# Swapping side chains in a dUTPase minibinder

The target is deoxyuridine 5'-triphosphate nucleotidohydrolase (dUTPase): MENISVPITLLNNYTGETPPFYATEESAGIDLIAAINTDIILKPFERCLVSNGFKMALPKGFEAQIRPRSGLALNYGITVLNSPGTVDSDYRGEIKTLLINLGQEEFTISPGMRISQMVISSVVKTQLNIVTNLQTTTRGEGGFGSTGVK

The starting binder has 67 residues: GRSPVAEKILQWFEVAEKLNPEDRELIARAIMALLEYDPEVFSSLTEEDREEIEEAYDEVMEEYYNR

Here is the predicted structure of the unmutated complex.
């Protein structure tokens, strides 16, 4: 699998001991940290926008998605409210994670804590061709579960 | 029986019942995104668990459309 080069800039609020990196060579996602100076206490069903402390320049044809960390979701109910949180290739602002607490107890987000993951994948560019008629198929005009719903 | 992960997820739906319809709808979608995009969450659930969670999601969506 080919690796792509993605320039990143660490911001002054980045307090992590290491830059963003894959947890293992086979990992699909890069762990992101909370680039904050003090703890954030997130009550049940509260949401907060947490800085990840860096910017990046994705090459054209790629997108990034901000996804929850499985352990935080399974153990504490902490997830990314707008998952998958899409970052377009022309975005140059700070990467941020929108967290929500679905659990029944307060959750403390500490400086440098791994709070989300970023998955980078290719995006197919298309050229839409407007036509008068579409080629018919077995599914036809069925969508939204047409094969299994009333 | 129901797996521990399924119990937690269904409890999230139950507690969310107290929220306004817009937030409840957003939360229901966030929960389904976990099942759809997180292999560890998905593999922690049986087919019966997923069906039960989908029923809870459908109930939220039905109420949302009727508001």
């Amino acid at each position: 699998m080919e690796n792509i080069s993605v320039p990143i800039t660490l911001l002054n609020n980045y307090t992590g001991e290491t830059p963003p990196f894959y947890a293992t060579e086979e990992s699909a996602g890069i762990d992101l940290i909370a680039a904050i100076n003090t703890d954030i206490i997130l009550k049940p069903f509260e949401r907060c926008l947490v800085s990840n402390g860096f910017k990046m320049a994705l090459p054209k044809g790629f997108e990034a998605q901000i996804r929850p960390r499985s352990g935080l979701a399974l153990n504490y109910g902490i997830t990314v409210l707008n998952s998958p949180g899409t970052v377009d290739s022309d975005y140059r602002g700070e990467i941020k994670t929108l967290l929500i607490n679905l659990g029944q107890e307060e959750f403390t987000i500490s400086p440098g804590m791994r709070i989300s993951q970023m998955v980078i994948s290719s995006v197919v560019k298309t050229q839409l061709n407007i036509v008068t008629n579409l080629q018919t198929t077995t599914r036809g005009e069925g969508g939204f579960g047409s094969t299994g719903v009333k | 029986g129901r797996s521990p992960v399924a119990e937690k997820i269904l409890q999230w739906f139950e507690v969310a019942e107290k929220l306004n319809p817009e937030d409840r709808e957003l939360i229901a979608r966030a929960i389904m995104a976990l099942l759809e995009y997180d292999p560890e969450v998905f593999s922690s659930l049986t087919e019966e668990d997923r069906e039960e969670i989908e029923e809870a999601y459908d109930e939220v969506m039905e109420e949302y459309y009727n508001r």

The target's site combines nonpolar residues, including Phe45, Leu74, Leu81 and Leu102, with polar ones such as Arg47, Arg67 and Ser70. Every structure and binding effect here is computed, not measured. Each round applies its swaps to the baseline, the best binder so far.

## Round 1: Lys8Arg + Tyr37Arg

Problem: How does predicted binding shift, if at all, with Lys8Arg + Tyr37Arg?

Solution: It shifts sharply downward. Baseline Lys8 hydrogen-bonds to the target's Leu74 backbone, and binder Tyr37 lies against target Arg67 and Pro84. The variant cannot be placed reliably. Repulsion from Arg67 is plausible, but either swap could be responsible.

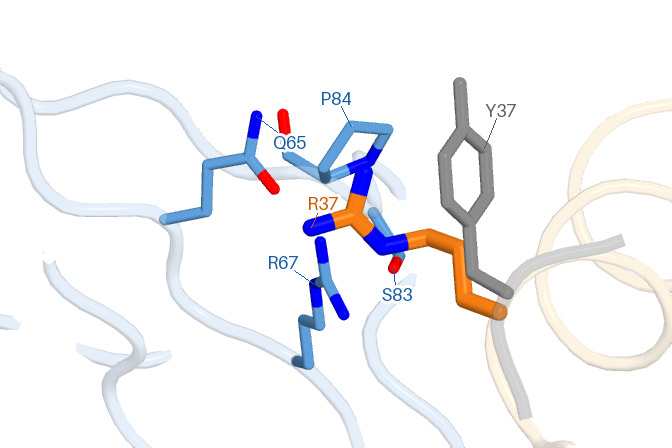
Tyr37Arg overlaid on the baseline pose, with the old side chain gray, the new one orange and target residues, including Arg67 and Pro84, blue. Each close-up shows one of several predicted models, with close polar atoms joined by dashes; the description keeps to bonds found in a majority of the models.

## Round 2: Asp38Ala

Problem: Does Asp38Ala improve or worsen predicted binding?

Solution: Neither; it looks neutral. Alanine still touches target Ser70 but loses the hydrogen bond. Binder Glu40 forms one instead, perhaps compensating. The baseline keeps Asp38.

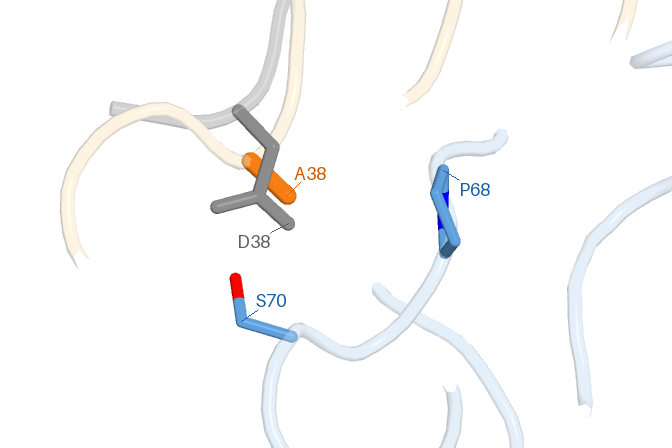
Asp38Ala beside target Pro68 and Ser70.

## Round 3: Ile27Phe + Glu40Asn

Problem: What would you predict Ile27Phe + Glu40Asn does to target engagement?

Solution: Probably much weaker engagement, with no dependable pose. Binder Ile27 nestles among target Phe45, Ile100 and Leu102, while binder Glu40 meets target Ser70 and Leu74. Phenylalanine may be too bulky, though its effect is not isolated.

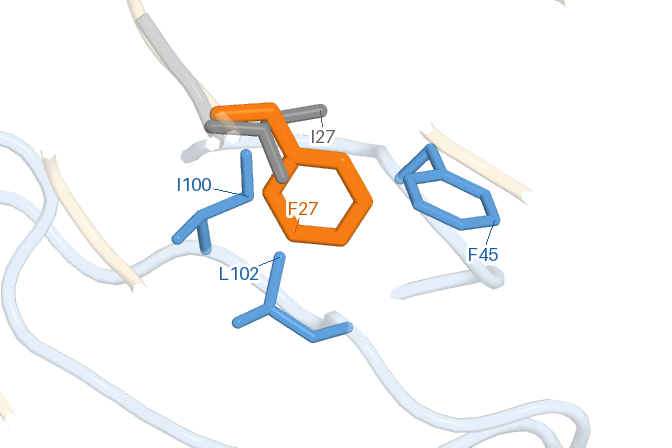
Ile27Phe overlaid on the baseline pose, with target Phe45, Ile100 and Leu102.

## Round 4: Ala30Val

Problem: Does Ala30Val reduce modelled binding?

Solution: Yes, greatly. Ala30, in the binder's second helix, sits against target Leu81. Valine leaves the pose uncertain, suggesting too little room for a branched side chain.

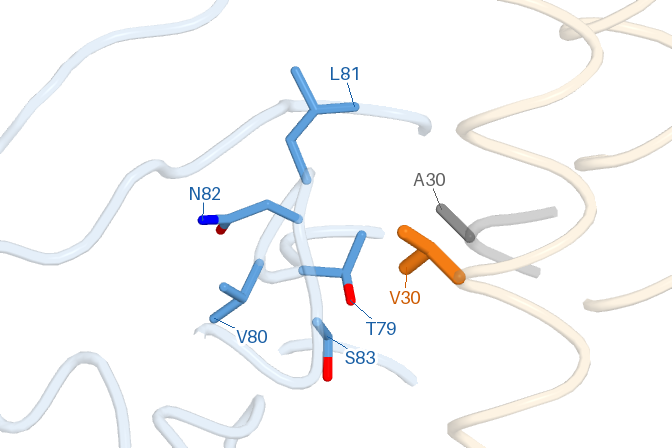
Ala30Val beside target Thr79, Leu81 and Ser83.

## Round 5: Leu26Phe + Ile31Gly

Problem: Would you expect Leu26Phe + Ile31Gly to destabilise the complex?

Solution: Yes, it is likely destabilised severely. Binder Leu26 only grazes target Arg47 and Leu81, as binder Ile31 does target Leu102, yet no convincing complex emerges. The ring might crowd the interface, or glycine might loosen the helix.

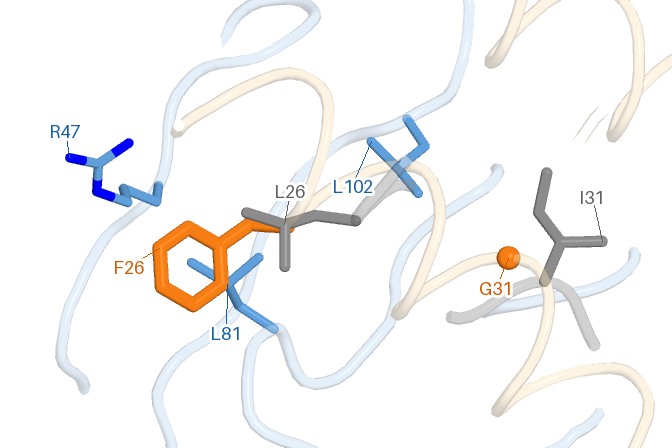
Leu26Phe + Ile31Gly with target Arg47, Leu81 and Leu102.

## Round 6: Ala33Val

Problem: Can you tell how computed binding shifts with Ala33Val?

Solution: It shifts far downward. Binder Ala33 just brushes target Ser83, and the variant has no trustworthy placement. Valine's bulk or its lower helix propensity could explain this.

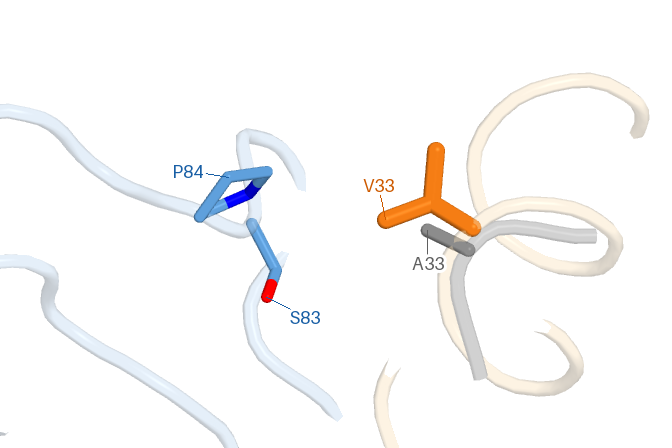
Ala33Val near target Ser83 and Pro84.

## Round 7: Gln11Asp + Leu26Glu

Problem: Does Gln11Asp + Leu26Glu improve or worsen predicted binding?

Solution: It worsens it greatly. Baseline Gln11 hydrogen-bonds to target Gln104, and binder Leu26 skims target Arg47 and Leu81. The shorter aspartate might lose that bond, but the variant's contacts are uncertain and neither swap can be singled out.

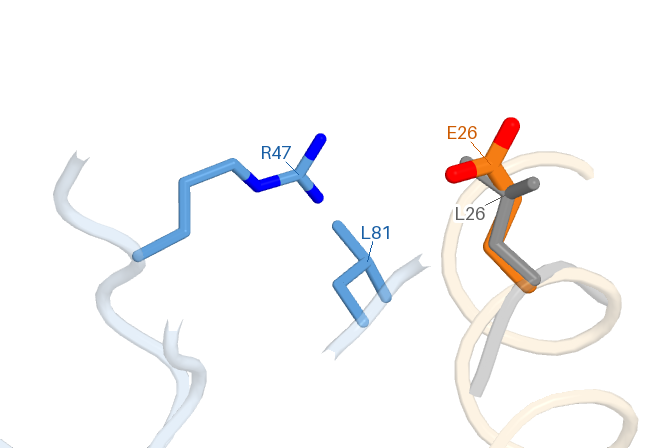
Leu26Glu overlaid on the baseline pose, near target Arg47 and Leu81.

## Round 8: Ser44Leu

Problem: What consequence do you predict for engagement with Ser44Leu?

Solution: Stronger engagement is expected. Ser44, in the binder's third helix, has no lasting target contact, whereas leucine reaches target Leu74, probably burying more nonpolar surface. Leu44 joins the baseline.

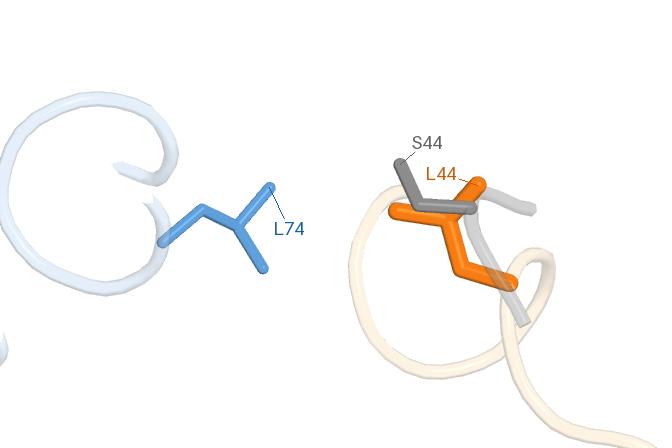
Ser44Leu beside target Leu74.

## Round 9: Ile27Trp

Problem: Does Ile27Trp reduce predicted binding?

Solution: Yes, drastically. Isoleucine fits against target Phe45, Ile100 and Leu102, but tryptophan yields no credible pose. This lone swap supports the size limit suspected in round 3.

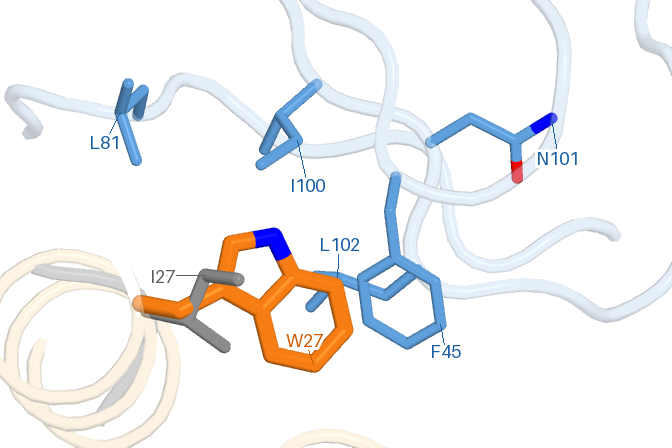
Ile27Trp overlaid on the baseline pose, among target Phe45, Ile100 and Leu102.

## Round 10: Leu44Arg + Glu47Leu

Problem: Would you expect Leu44Arg + Glu47Leu to destabilise the complex?

Solution: No, predicted stability stays about the same. Arginine keeps the contact with target Leu74, presumably through its hydrocarbon stem. Binder position 47 has no consistent partner before or after. The baseline stands.

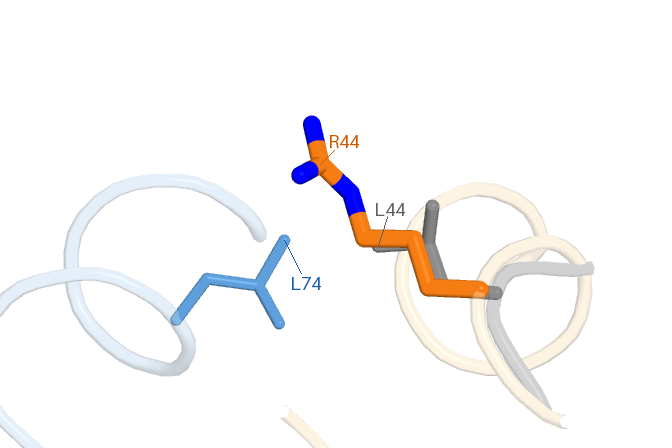
Leu44Arg beside target Leu74.

## Round 11: Ile31Arg

Problem: How does modelled binding shift, if at all, with Ile31Arg?

Solution: It drops steeply. Isoleucine lightly touches target Leu102; with arginine, the binder's placement is unresolved. A long, charged side chain probably suits this nonpolar neighbourhood poorly.

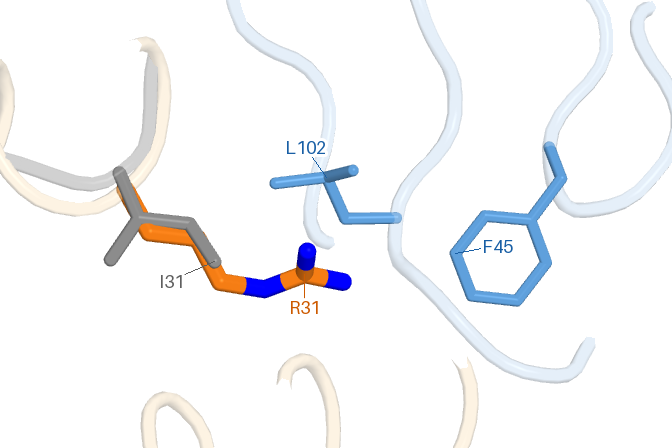
Ile31Arg overlaid on the baseline pose, near target Phe45 and Leu102.

## Round 12: Gln11Ser + Tyr37Asp

Problem: Does Gln11Ser + Tyr37Asp improve or worsen computed binding?

Solution: It worsens it. Serine gives up a now faint contact with target Gln104, and aspartate keeps target Arg67 but loses Pro84. A complementary charge may not replace the ring's broad surface, though both swaps could contribute.

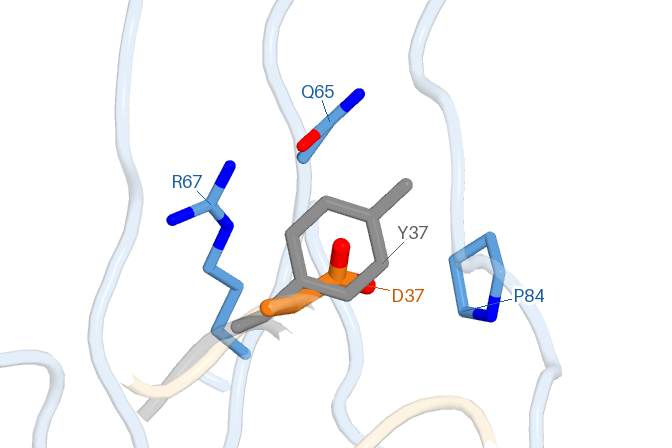
Tyr37Asp with target Gln65, Arg67 and Pro84.

## Round 13: Leu44Lys

Problem: What do you predict for target engagement after Leu44Lys?

Solution: Probably no change. Like leucine and arginine, lysine leans on target Leu74, suggesting that a long enough carbon chain suffices. The baseline keeps Leu44.

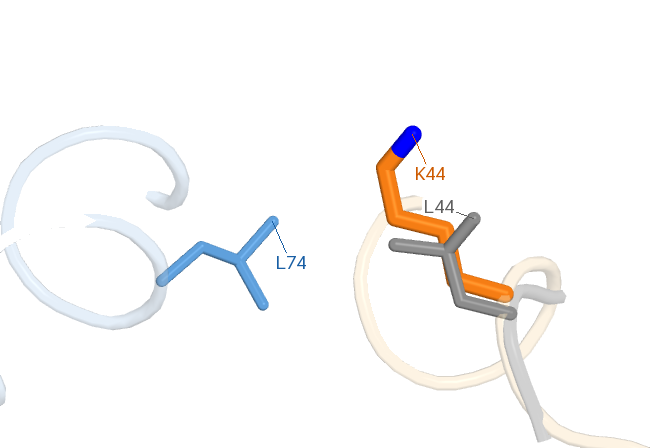
Leu44Lys beside target Leu74.

## Round 14: Leu34Pro

Problem: Does Leu34Pro reduce predicted binding?

Solution: Yes, severely. Leucine rests on target Pro68 and Ala73, while the variant cannot be positioned with confidence. Proline lacks a backbone amide hydrogen and probably disrupts the binder's second helix.

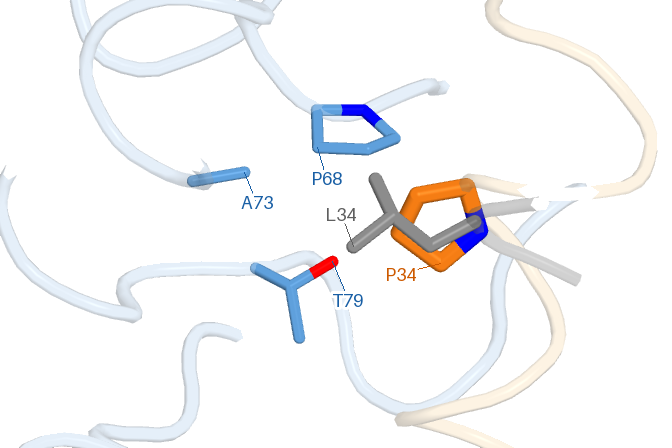
Leu34Pro overlaid on the baseline pose, with target Pro68, Ala73 and Thr79.

## Round 15: Leu26Glu + Glu47Gln

Problem: Would you expect Leu26Glu + Glu47Gln to destabilise the complex?

Solution: No, it is predicted to be stabilised. Where leucine made only glancing contact, binder Glu26 forms a salt bridge with target Arg47 and meets Leu81. Binder position 47 still lacks a steady partner. Elsewhere, binder Ala16 gains target Phe45, and binder Ala33 loses target Ser83.

The salt bridge is a plausible cause, though not isolated. Leu26Glu also appears in round 7, so that loss may reflect Gln11Asp or the different background. Both of this round's swaps enter the baseline.

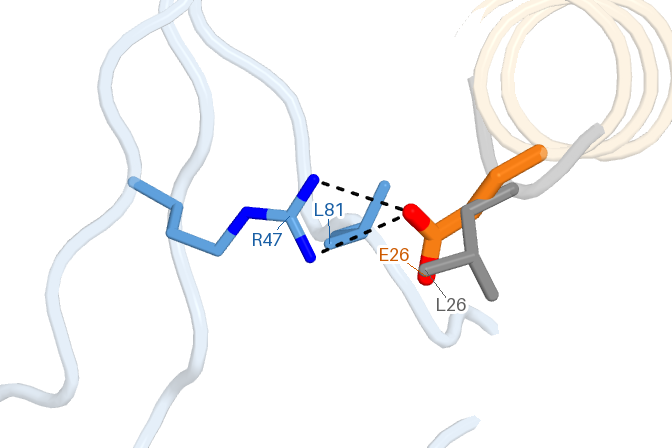
Leu26Glu with target Arg47 and Leu81.

## Round 16: Val15Arg

Problem: How does predicted binding shift, if at all, with Val15Arg?

Solution: It shifts far upward. Arginine retains valine's contacts with target Phe45 and Gln104 and adds hydrogen bonds to the target backbone at Leu102 and Gly103. Its stem seems to preserve the packing while its tip anchors the loop. Binder Ile31 and Ala33 settle against target Leu102 and Ser83 respectively, while binder Glu26 leaves target Leu81. Arg15 is kept.

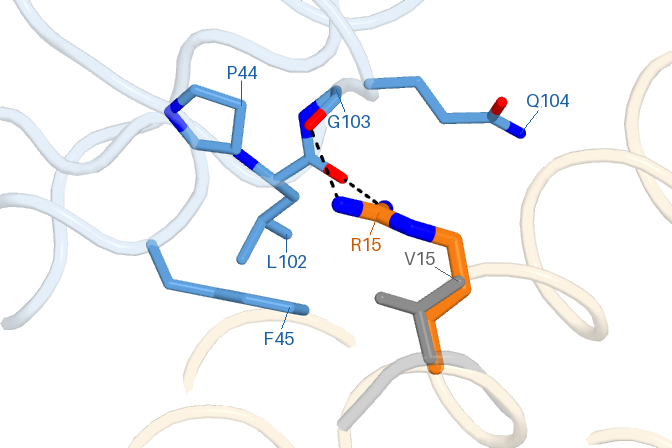
Val15Arg with target Phe45, Leu102, Gly103 and Gln104.

## What the target wants

The best design carries Val15Arg + Leu26Glu + Ser44Leu + Glu47Gln and is predicted to bind far better than the start, with a confidently modelled interface.

Its sequence is: GRSPVAEKILQWFERAEKLNPEDREEIARAIMALLEYDPEVFSLLTQEDREEIEEAYDEVMEEYYNR

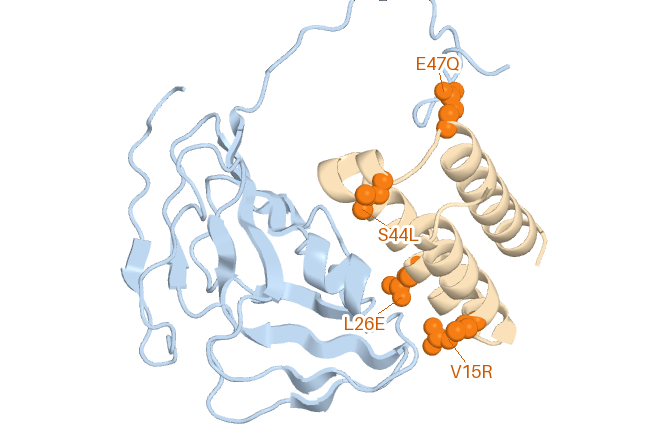
The final complex, with the target pale blue, the binder pale orange and the swapped side chains as orange spheres.

The predictions favour a closely fitting second helix on the binder: Ile27 and Ile31 at the nonpolar patch around target Leu102, small alanines at 30 and 33, and Leu34 against target Pro68 and Ala73. Binder Trp12, never varied, also covers target Leu102, and a ring at binder position 37 appears to suit target Arg67 and Pro84.

Around this core, they favour an arginine at binder position 15 that reaches the target backbone, probably a glutamate at 26 facing target Arg47, and a side chain at 44 long enough to meet target Leu74. They disfavour large rings at 27, valine at 30 or 33, arginine and possibly glycine at 31, and proline at 34.